Mutating a nanobody against an Acb2/Tad1 hairpin domain-containing protein

The starting design was a 125-residue nanobody modelled against a helical face of an Acb2/Tad1 hairpin domain-containing protein.

Target sequence: MDNQHRKIKGYRELSQAEIDLMNEIKAKGAELDELITKLHASQDAITNEFGTGDAEPRRWISIGKTHLQQGLMALTRAVAKPEFF

Starting nanobody: EVQLLESGGGEVQPGGSLRLSCAASGFTLSTSTMSWYRQAPGKQREWVSTIYASGSIQYAESVKGRFTISRDNAKNTLYLQMSSLRAEDTAVYYCAKYKSLFSPYDDDDRGYGYWGQGTLVTVKP

Modelled complex:
């Protein structure tokens, strides 16, 4: 089994401008990651203090995270323009 | 594959100190948001401390001033330095990694992070 690094169909070389946009999307995603983890930590602090099992705020955080993931994936796709879907 | 392995737990006297380690693999720890949690028998899991990808640090009120979270980039290892230990600190301690917005969905991810197996800390009465 020699060289197994396979060329993946469906990608192309990006221009510098496209690379810069991809890096911007990644940077904004990292900022959103930190916000989401702070929201979780806030709920964990409330649970530490009161021991409550109120799940509704955590559910809203999960919904928000899902929508942001979908949004970031769509923005990434708009820049990378893969040759295959 | 993300893997987290805690170690350093043990028995300690009240007022004593202990350092927990969490060896990480499958990702770069220094640019990740990492947390410590603990769970005492019969109690809910309790958040202890978080170190954010930005380097910001946050502690639960019950441990502030006594515990210090840190990481060693060269060893890809997260630490929790515990001092002034009390009986209420007795618990299994877990390290956790929050899942990135860029992580793909899969059926095995029912939460918002990855967890180690835990390491037991016992503060003797």
């Amino acid at each position: 089994m020699d060289n197994q690094h396979r060329k993946i169909k469906g990608y192309r070389e990006l221009s510098q401008a496209e690379i810069d946009l991809m890096n911007e999307i990644k940077a904004k995603g990292a900022e959103l990651d930190e916000l989401i983890t702070k929201l979780h930590a806030s709920q964990d602090a409330i649970t530490n203090e009161f021991g409550t099992g109120d799940a509704e705020p955590r559910r809203w955080i999960s919904i928000g995270k899902t929508h942001l993931q979908q949004g970031l994936m769509a923005l990434t796709r708009a820049v990378a323009k893969p040759e295959f879907f | 594959e993300v893997q987290l392995l805690e170690s350093g737990g043990g028995e300690v006297q009240p007022g004593g100190s202990l350092r927990l380690s969490c060896a990480a693999s499958g990702f770069t720890l220094s640019t990740s948001t990492m947390s410590w949690y603990r769970q005492a028998p019969g109690k809910q899991r309790e958040w202890v401390s978080t170190i954010y990808a930005s380097g910001s640090i946050q502690y639960a009120e019950s441990v502030k001033g006594r515990f210090t979270i840190s990481r060693d980039n060269a060893k890809n290892t997260l630490y929790l330095q515990m001092s002034s230990l009390r009986a209420e600190d007795t618990a299994v301690y877990y390290c956790a990694k929050y899942k990135s917005l860029f992580s793909p969905y899969d059926d095995d991810d029912r939460g918002y992070g990855y967890w180690g197996q835990g390491t037991l800390v016992t503060v003797k009465p």

Residues are numbered sequentially along each chain, without an antibody scheme. All structures and outcomes here were computed, and none was confirmed by experiment.

The binder's CDR3 set L101 among target L32, D33, I36, K65, L68, Q69 and L72, with F102 alongside and Y98 against target T37 and H40. Binder T33 in CDR1 and Y52 and S54 in CDR2 covered target E34, T37 and K38. Framework residues Y37, E46 and W47 met the target around D44 and N48.

With Y98L/L101W in CDR3, predicted binding dropped relative to the starting design. Y98 had rested on target T37 and H40, and L101 had filled a largely nonpolar pocket between helices. The variant could not be placed reliably, so its contacts were unknown. Tryptophan may have been too large for the pocket, but the loss of the tyrosine ring could also have mattered.

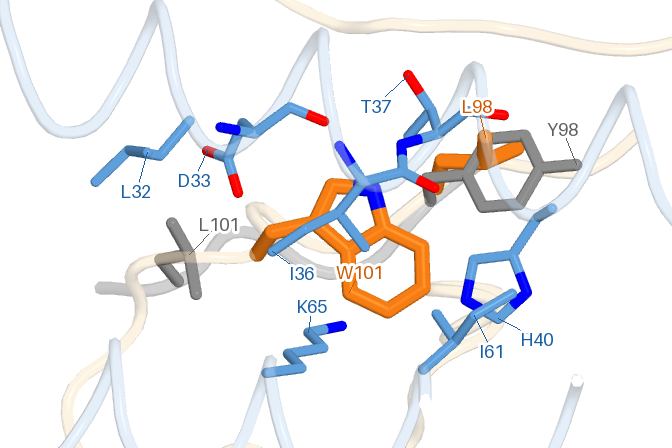
L101W and Y98L laid onto the earlier pose, with old side chains gray, new ones orange and target residues, including I36, T37 and H40, blue. Here and below, any dashes link polar atoms that lie close in one sampled model; the discussion ignores those that don't recur across predictions.

The T33Q/S100H/L101S variant was predicted to bind worse than the starting design and had no dependable pose. It replaced the binder threonine lying on target T37, the serine hydrogen-bonded to target D33 and the pocket leucine. A small polar serine at 101 would probably leave the pocket underfilled, though its effect was not isolated.

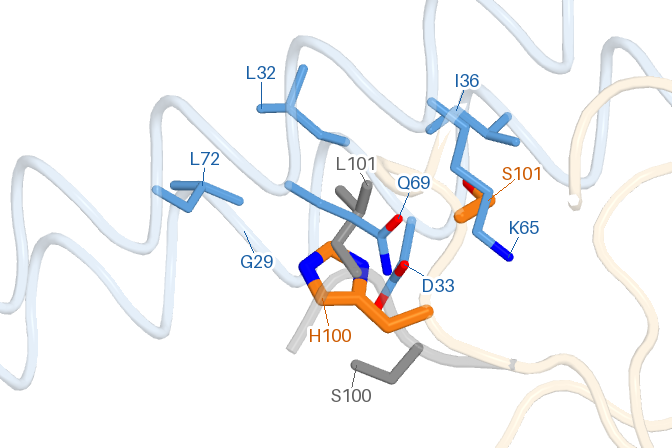
L101S and S100H laid onto the earlier pose, near target D33, I36, Q69 and L72.

S54F in CDR2: a worse binder in the prediction. S54 had hydrogen-bonded to target E34, and the variant's position was uncertain. Phenylalanine cannot make that side-chain bond, and a bulky nonpolar ring plausibly suited the acidic surroundings poorly.

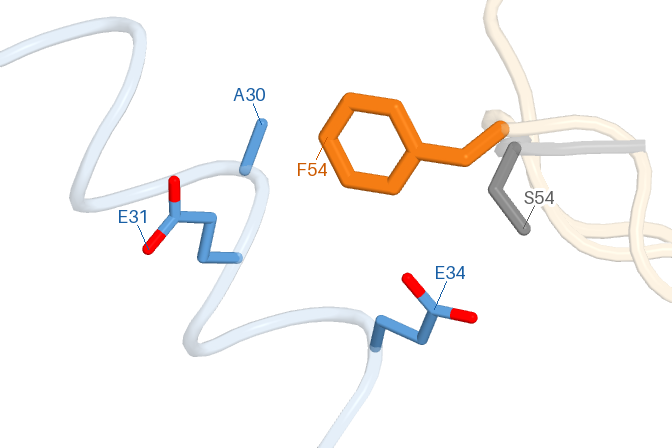
S54F beside target A30, E31 and E34.

For Y52F, also in CDR2, the direction of predicted binding was upward, and this became the best design so far. Phenylalanine lay against target E34, T37 and K38 just as tyrosine had, so the contacts did not explain the gain. The ring apparently sufficed, and the hydroxyl may have been costly to shield from water without a bonding partner.

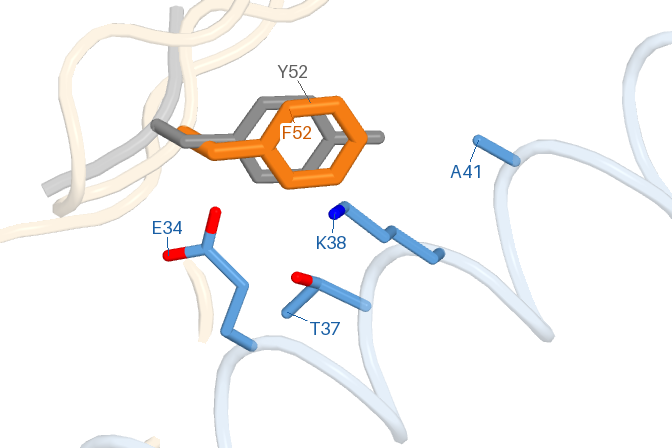
Y52F with target E34, T37, K38 and A41.

Predicted affinity went up when T33S/Y112Q was added, and both mutations were carried forward with Y52F. Binder S33 only grazed target T37, where threonine had packed. In CDR3, Y112 had hydrogen-bonded to target D44, whereas Q112 made no lasting contact, and binder D109 gained a backbone hydrogen bond to target R58. Since both mutated sites lost contact, the benefit may have come from the loop settling differently, and neither mutation could be credited alone.

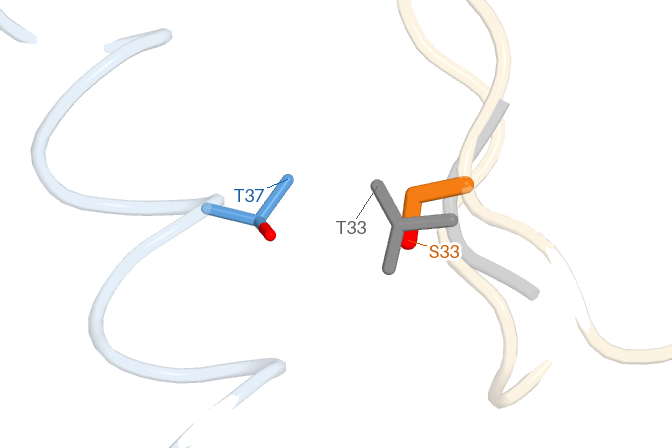
T33S next to target T37.

Given S33Q alone, modelled binding dropped sharply. Serine had sat lightly against target T37, and with glutamine no trustworthy pose emerged. Threonine and serine had both been accommodated at this CDR1 position while both glutamine designs fared badly, which suggested room for only a short side chain.

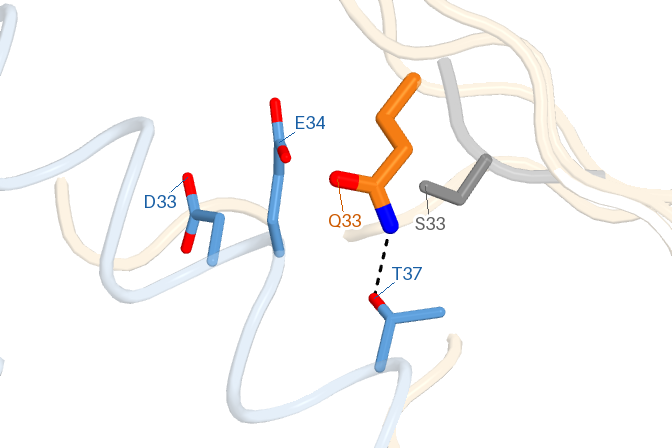
S33Q near target D33, E34 and T37.

The A53T variant was expected to bind about as well as the best design so far, and was not kept. In CDR2, alanine had just brushed target E34, and threonine formed a hydrogen bond to it. Such a bond may only replace those the two groups already make with water, leaving little net gain.

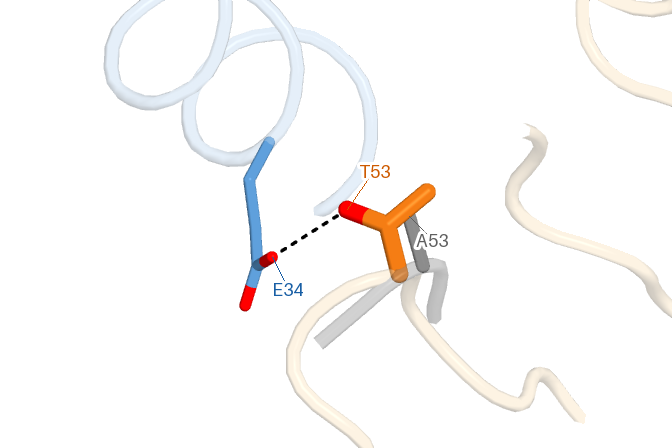
A53T beside target E34.

D107W/R110N in CDR3: a weaker predicted binder. D107 had formed a salt bridge with target K65, and R110 another with target D44, despite lying near the positive target R58. W107 found no stable partner, and N110 scarcely reached target H40 and R58. Binder K99 and D109 also lost their backbone hydrogen bonds to the target, while S100 gained a bond to target D33. Giving up the charge pairs was the likeliest cost.

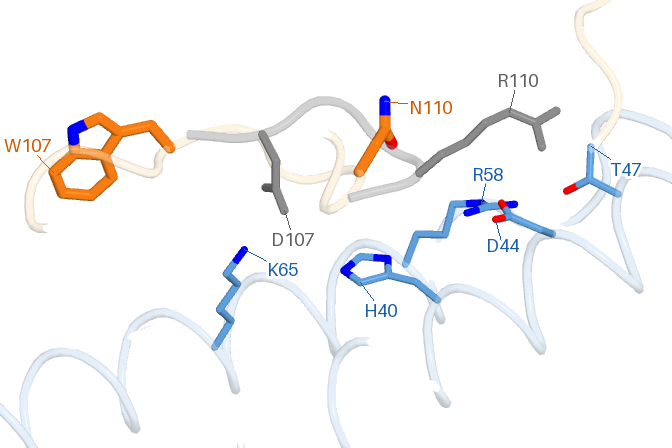
R110N and D107W with target H40, D44, R58 and K65.

For F52L/K99V/F102Y, computed binding moved in neither direction, and the mutations were left behind. L52 covered target E34, T37 and K38 as F52 had, and V99 kept the backbone hydrogen bond to target K65, which needs no particular side chain. Y102 stayed on target G29 and L72, adding contact with K26 and a hydrogen bond to the I25 backbone. Other contacts formed elsewhere, but binder S103 lost its backbone bond to target Q69. Either each change was tolerated or their effects cancelled.

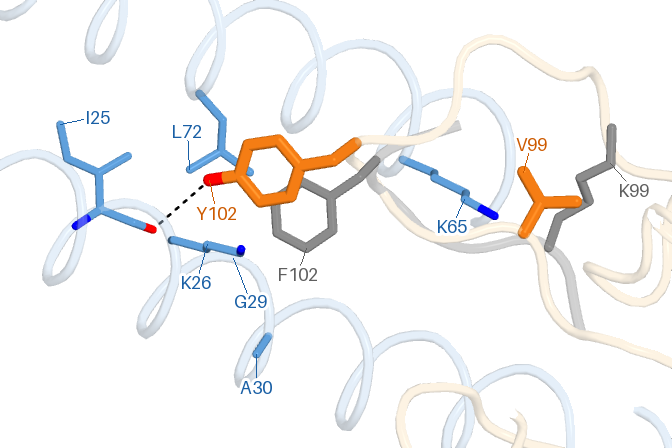
F102Y and K99V with target I25, K26, G29, K65 and L72.

Predicted affinity for the P104W/D109P variant went down. In CDR3, W104 reached target L72 and M73, where proline had made no consistent contact, and binder Y98 picked up target H40. However, P109 lost the backbone hydrogen bond to target R58, and neighbouring R110 lost its salt bridge with target D44 while also moving clear of R58. Moving a proline within a loop changes which shapes it can take, and that may have outweighed the added nonpolar contact.

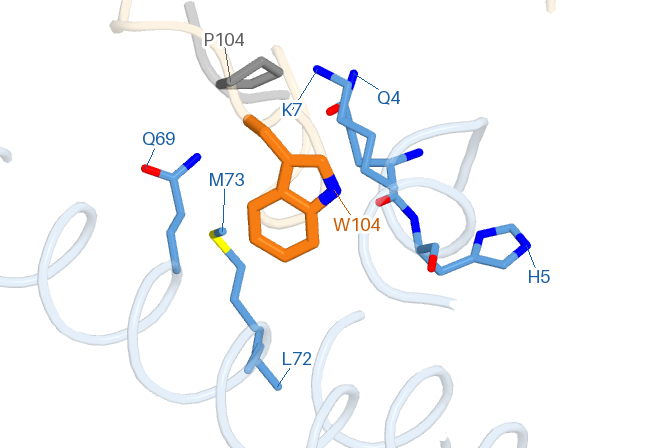
P104W near target Q69, L72 and M73.

With S33V/L101D, predicted binding fell steeply, and the binder could not be positioned with confidence. S33 had made only light contact with target T37, while L101 had been enclosed by target residues including L32, I36 and L72. Aspartate would put a negative charge in that nonpolar pocket, next to target D33. This seemed the larger liability, although valine at 33 was never tested alone.

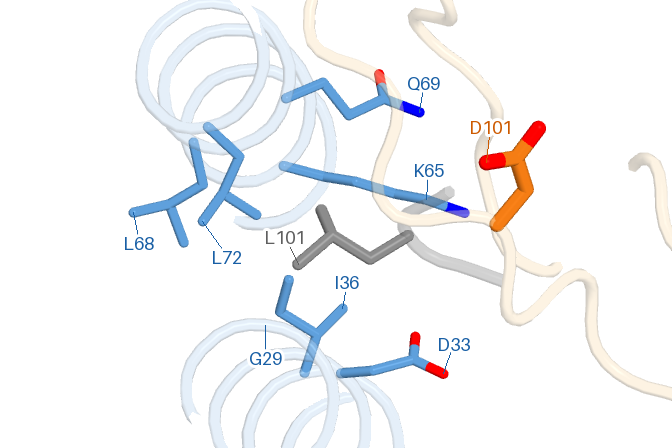
L101D laid onto the earlier pose, among target D33, I36, L68 and L72.

The S54K/K99E/L101I variant was predicted to bind better and became the best design so far. K54 lay against target E34 in place of serine's hydrogen bonds, and E99 kept the backbone bond to target K65. I101 preserved the backbone bonds to target D33 and Q69 and stayed on I36 and L72, gaining L68 while giving up G29, L32 and K65. Binder D109 lost its backbone bond to target R58. Lysine near target E34 and glutamate near target K65 may have improved the charge match, though neither formed a salt bridge and the three mutations were not separated.

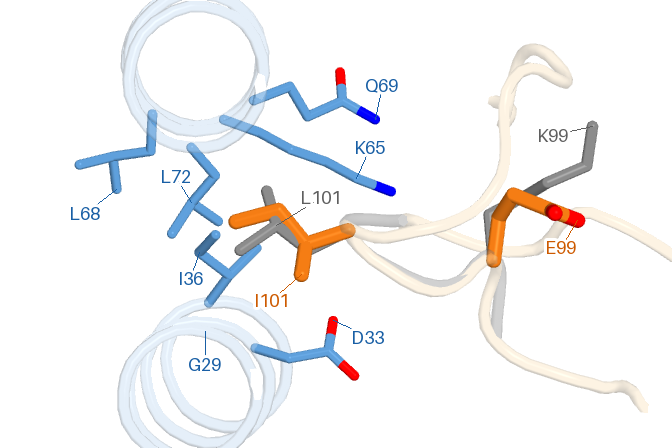
L101I and K99E with target D33, I36, K65, L68, Q69 and L72.

F52R/S100K/G111L: a far worse binder by prediction, with no reliable pose. F52 had rested on target T37 and K38, S100 had skimmed target D33, K65 and Q69, and G111 had just reached target H40. The new positive charges could have been repelled by target K38 and K65, and leucine could have crowded a stretch of loop suited to glycine.

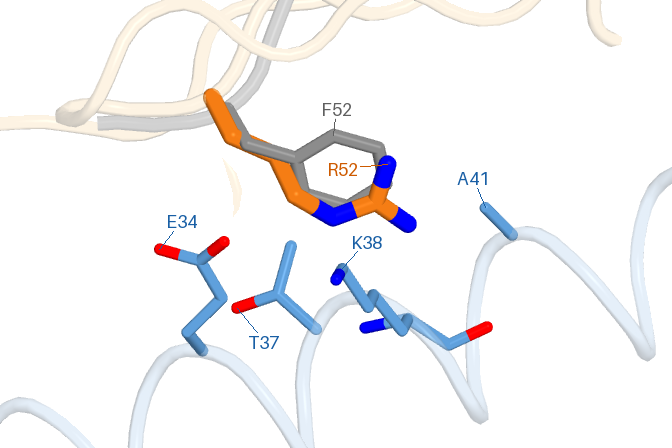
F52R laid onto the earlier pose, beside target E34, T37 and K38.

For Y98E/E99N, the direction of modelled binding was steeply downward, and no convincing placement was found. Y98 had covered target T37, and E99 had bonded to target K65 through the backbone. Because lysine, valine and glutamate had all supported that bond, trading the aromatic ring at 98 for a charge seemed the more probable cause.

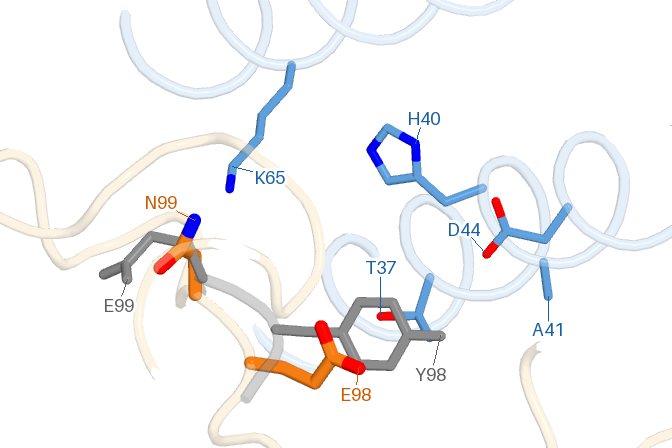
Y98E and E99N with target T37, H40, D44 and K65.

Predicted affinity for the Y98N/S100G/G111A variant went far down, and its pose was too uncertain to read contacts from. The mutations removed the ring on target T37 and altered two small residues near target D33 and H40. Adding one glycine and removing another may have changed the shape of CDR3. Every design that replaced Y98 fared worse, but always alongside other mutations.

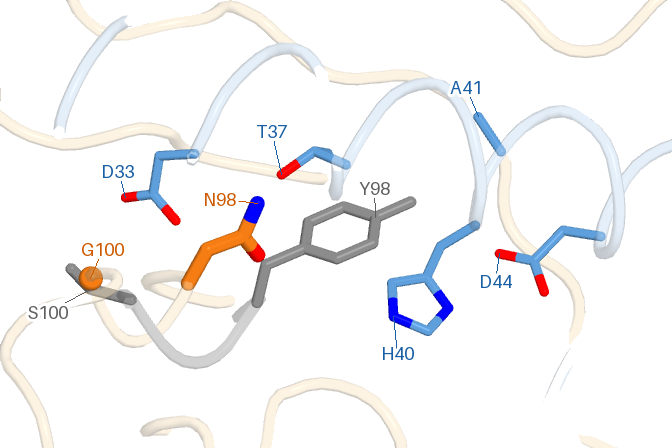
Y98N and S100G near target D33, T37 and H40.

Given S100Y alone, computed binding dropped a long way. Serine had lightly touched target D33, K65 and Q69, while tyrosine pressed against D33. Binder S33 gained contact with target T37, but the backbone hydrogen bonds from binder E99 to target K65 and from binder R110 to target H40 disappeared. The large ring probably displaced the loop, consistent with the poor showing of the designs carrying histidine or lysine here.

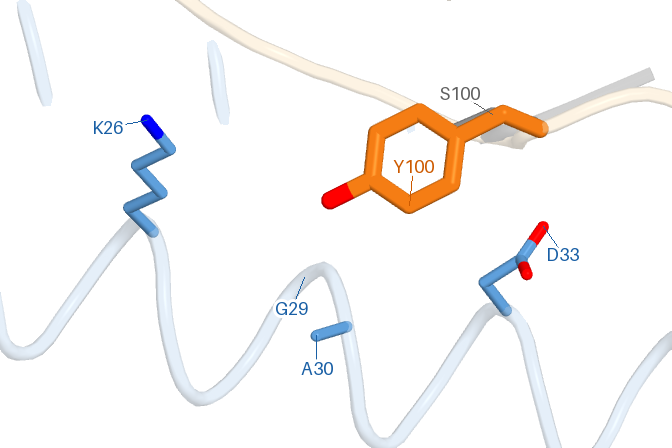
S100Y with target K26, G29, A30 and D33.

The F52K/I101W/R110Y variant was predicted to bind much worse and yielded no credible pose. It put a positive charge where F52 had met target K38, oversized the pocket residue beside target I36, L68 and L72, and removed the arginine paired with target D44. Any of these could have hurt, and their shares could not be told apart.

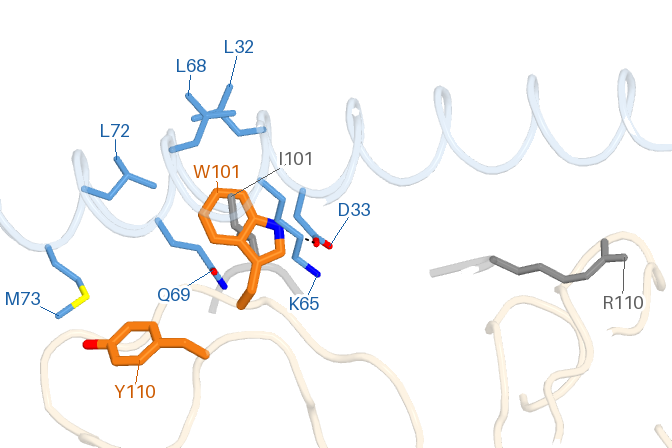
I101W and R110Y laid onto the earlier pose, with target L32, D33, L68 and L72.

E99D/I101L/G111A: a much weaker binder in the model. D99 lost the backbone bond to target K65, and A111 lost glycine's slight contact with target H40. L101 filled the pocket and kept the backbone bonds to target D33 and Q69, but binder F102 shifted from target A30 to L72, and the salt bridges of binder D107 and R110 both broke. Leucine had served well at 101 earlier, so a loop distortion from E99D, G111A or both was the more plausible explanation.

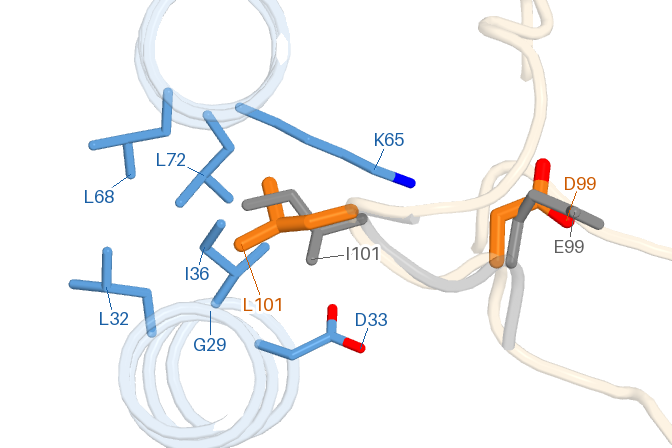
I101L and E99D with target L32, D33, I36, K65 and L68.

The best design overall was T33S/Y52F/S54K/K99E/L101I/Y112Q. It was predicted to bind far better than the starting design, and its interface was modelled with confidence.

Final sequence: EVQLLESGGGEVQPGGSLRLSCAASGFTLSTSSMSWYRQAPGKQREWVSTIFAKGSIQYAESVKGRFTISRDNAKNTLYLQMSSLRAEDTAVYYCAKYESIFSPYDDDDRGQGYWGQGTLVTVKP

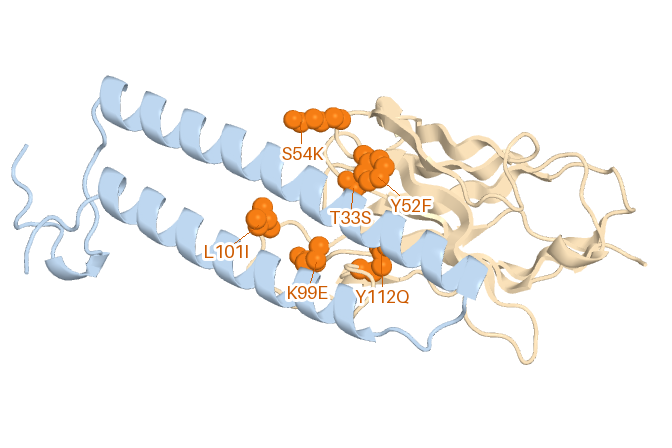
The whole final complex, with the target pale blue, the binder pale orange and side chains that differ from the start as orange spheres.

The predictions favored a binder anchored by leucine or isoleucine at 101, seated among target I36, L68 and L72 with backbone hydrogen bonds to target D33 and Q69. Around that anchor, the better designs kept an aromatic residue at 102 near target G29, Y98 on target T37, and a nonpolar residue at 52 on target T37 and K38, with phenylalanine the best supported. They paired binder D107 with target K65 and binder R110 with target D44, while K54 and E99 were favored as part of a group with I101. Framework Y37, E46 and W47 held the region around target D44 and N48 but were never varied.

The predictions also favored small side chains at binder positions 33, 100 and 111, namely serine, serine and glycine. The clearest things to avoid, each tested alone, were glutamine at 33, phenylalanine at 54 and tyrosine at 100. Combined mutations argued less directly against a polar, charged or oversized residue at 101, a positive charge at 52 and replacing Y98. An added contact did not improve predicted binding when CDR3 lost its salt bridges or its backbone hold on target K65.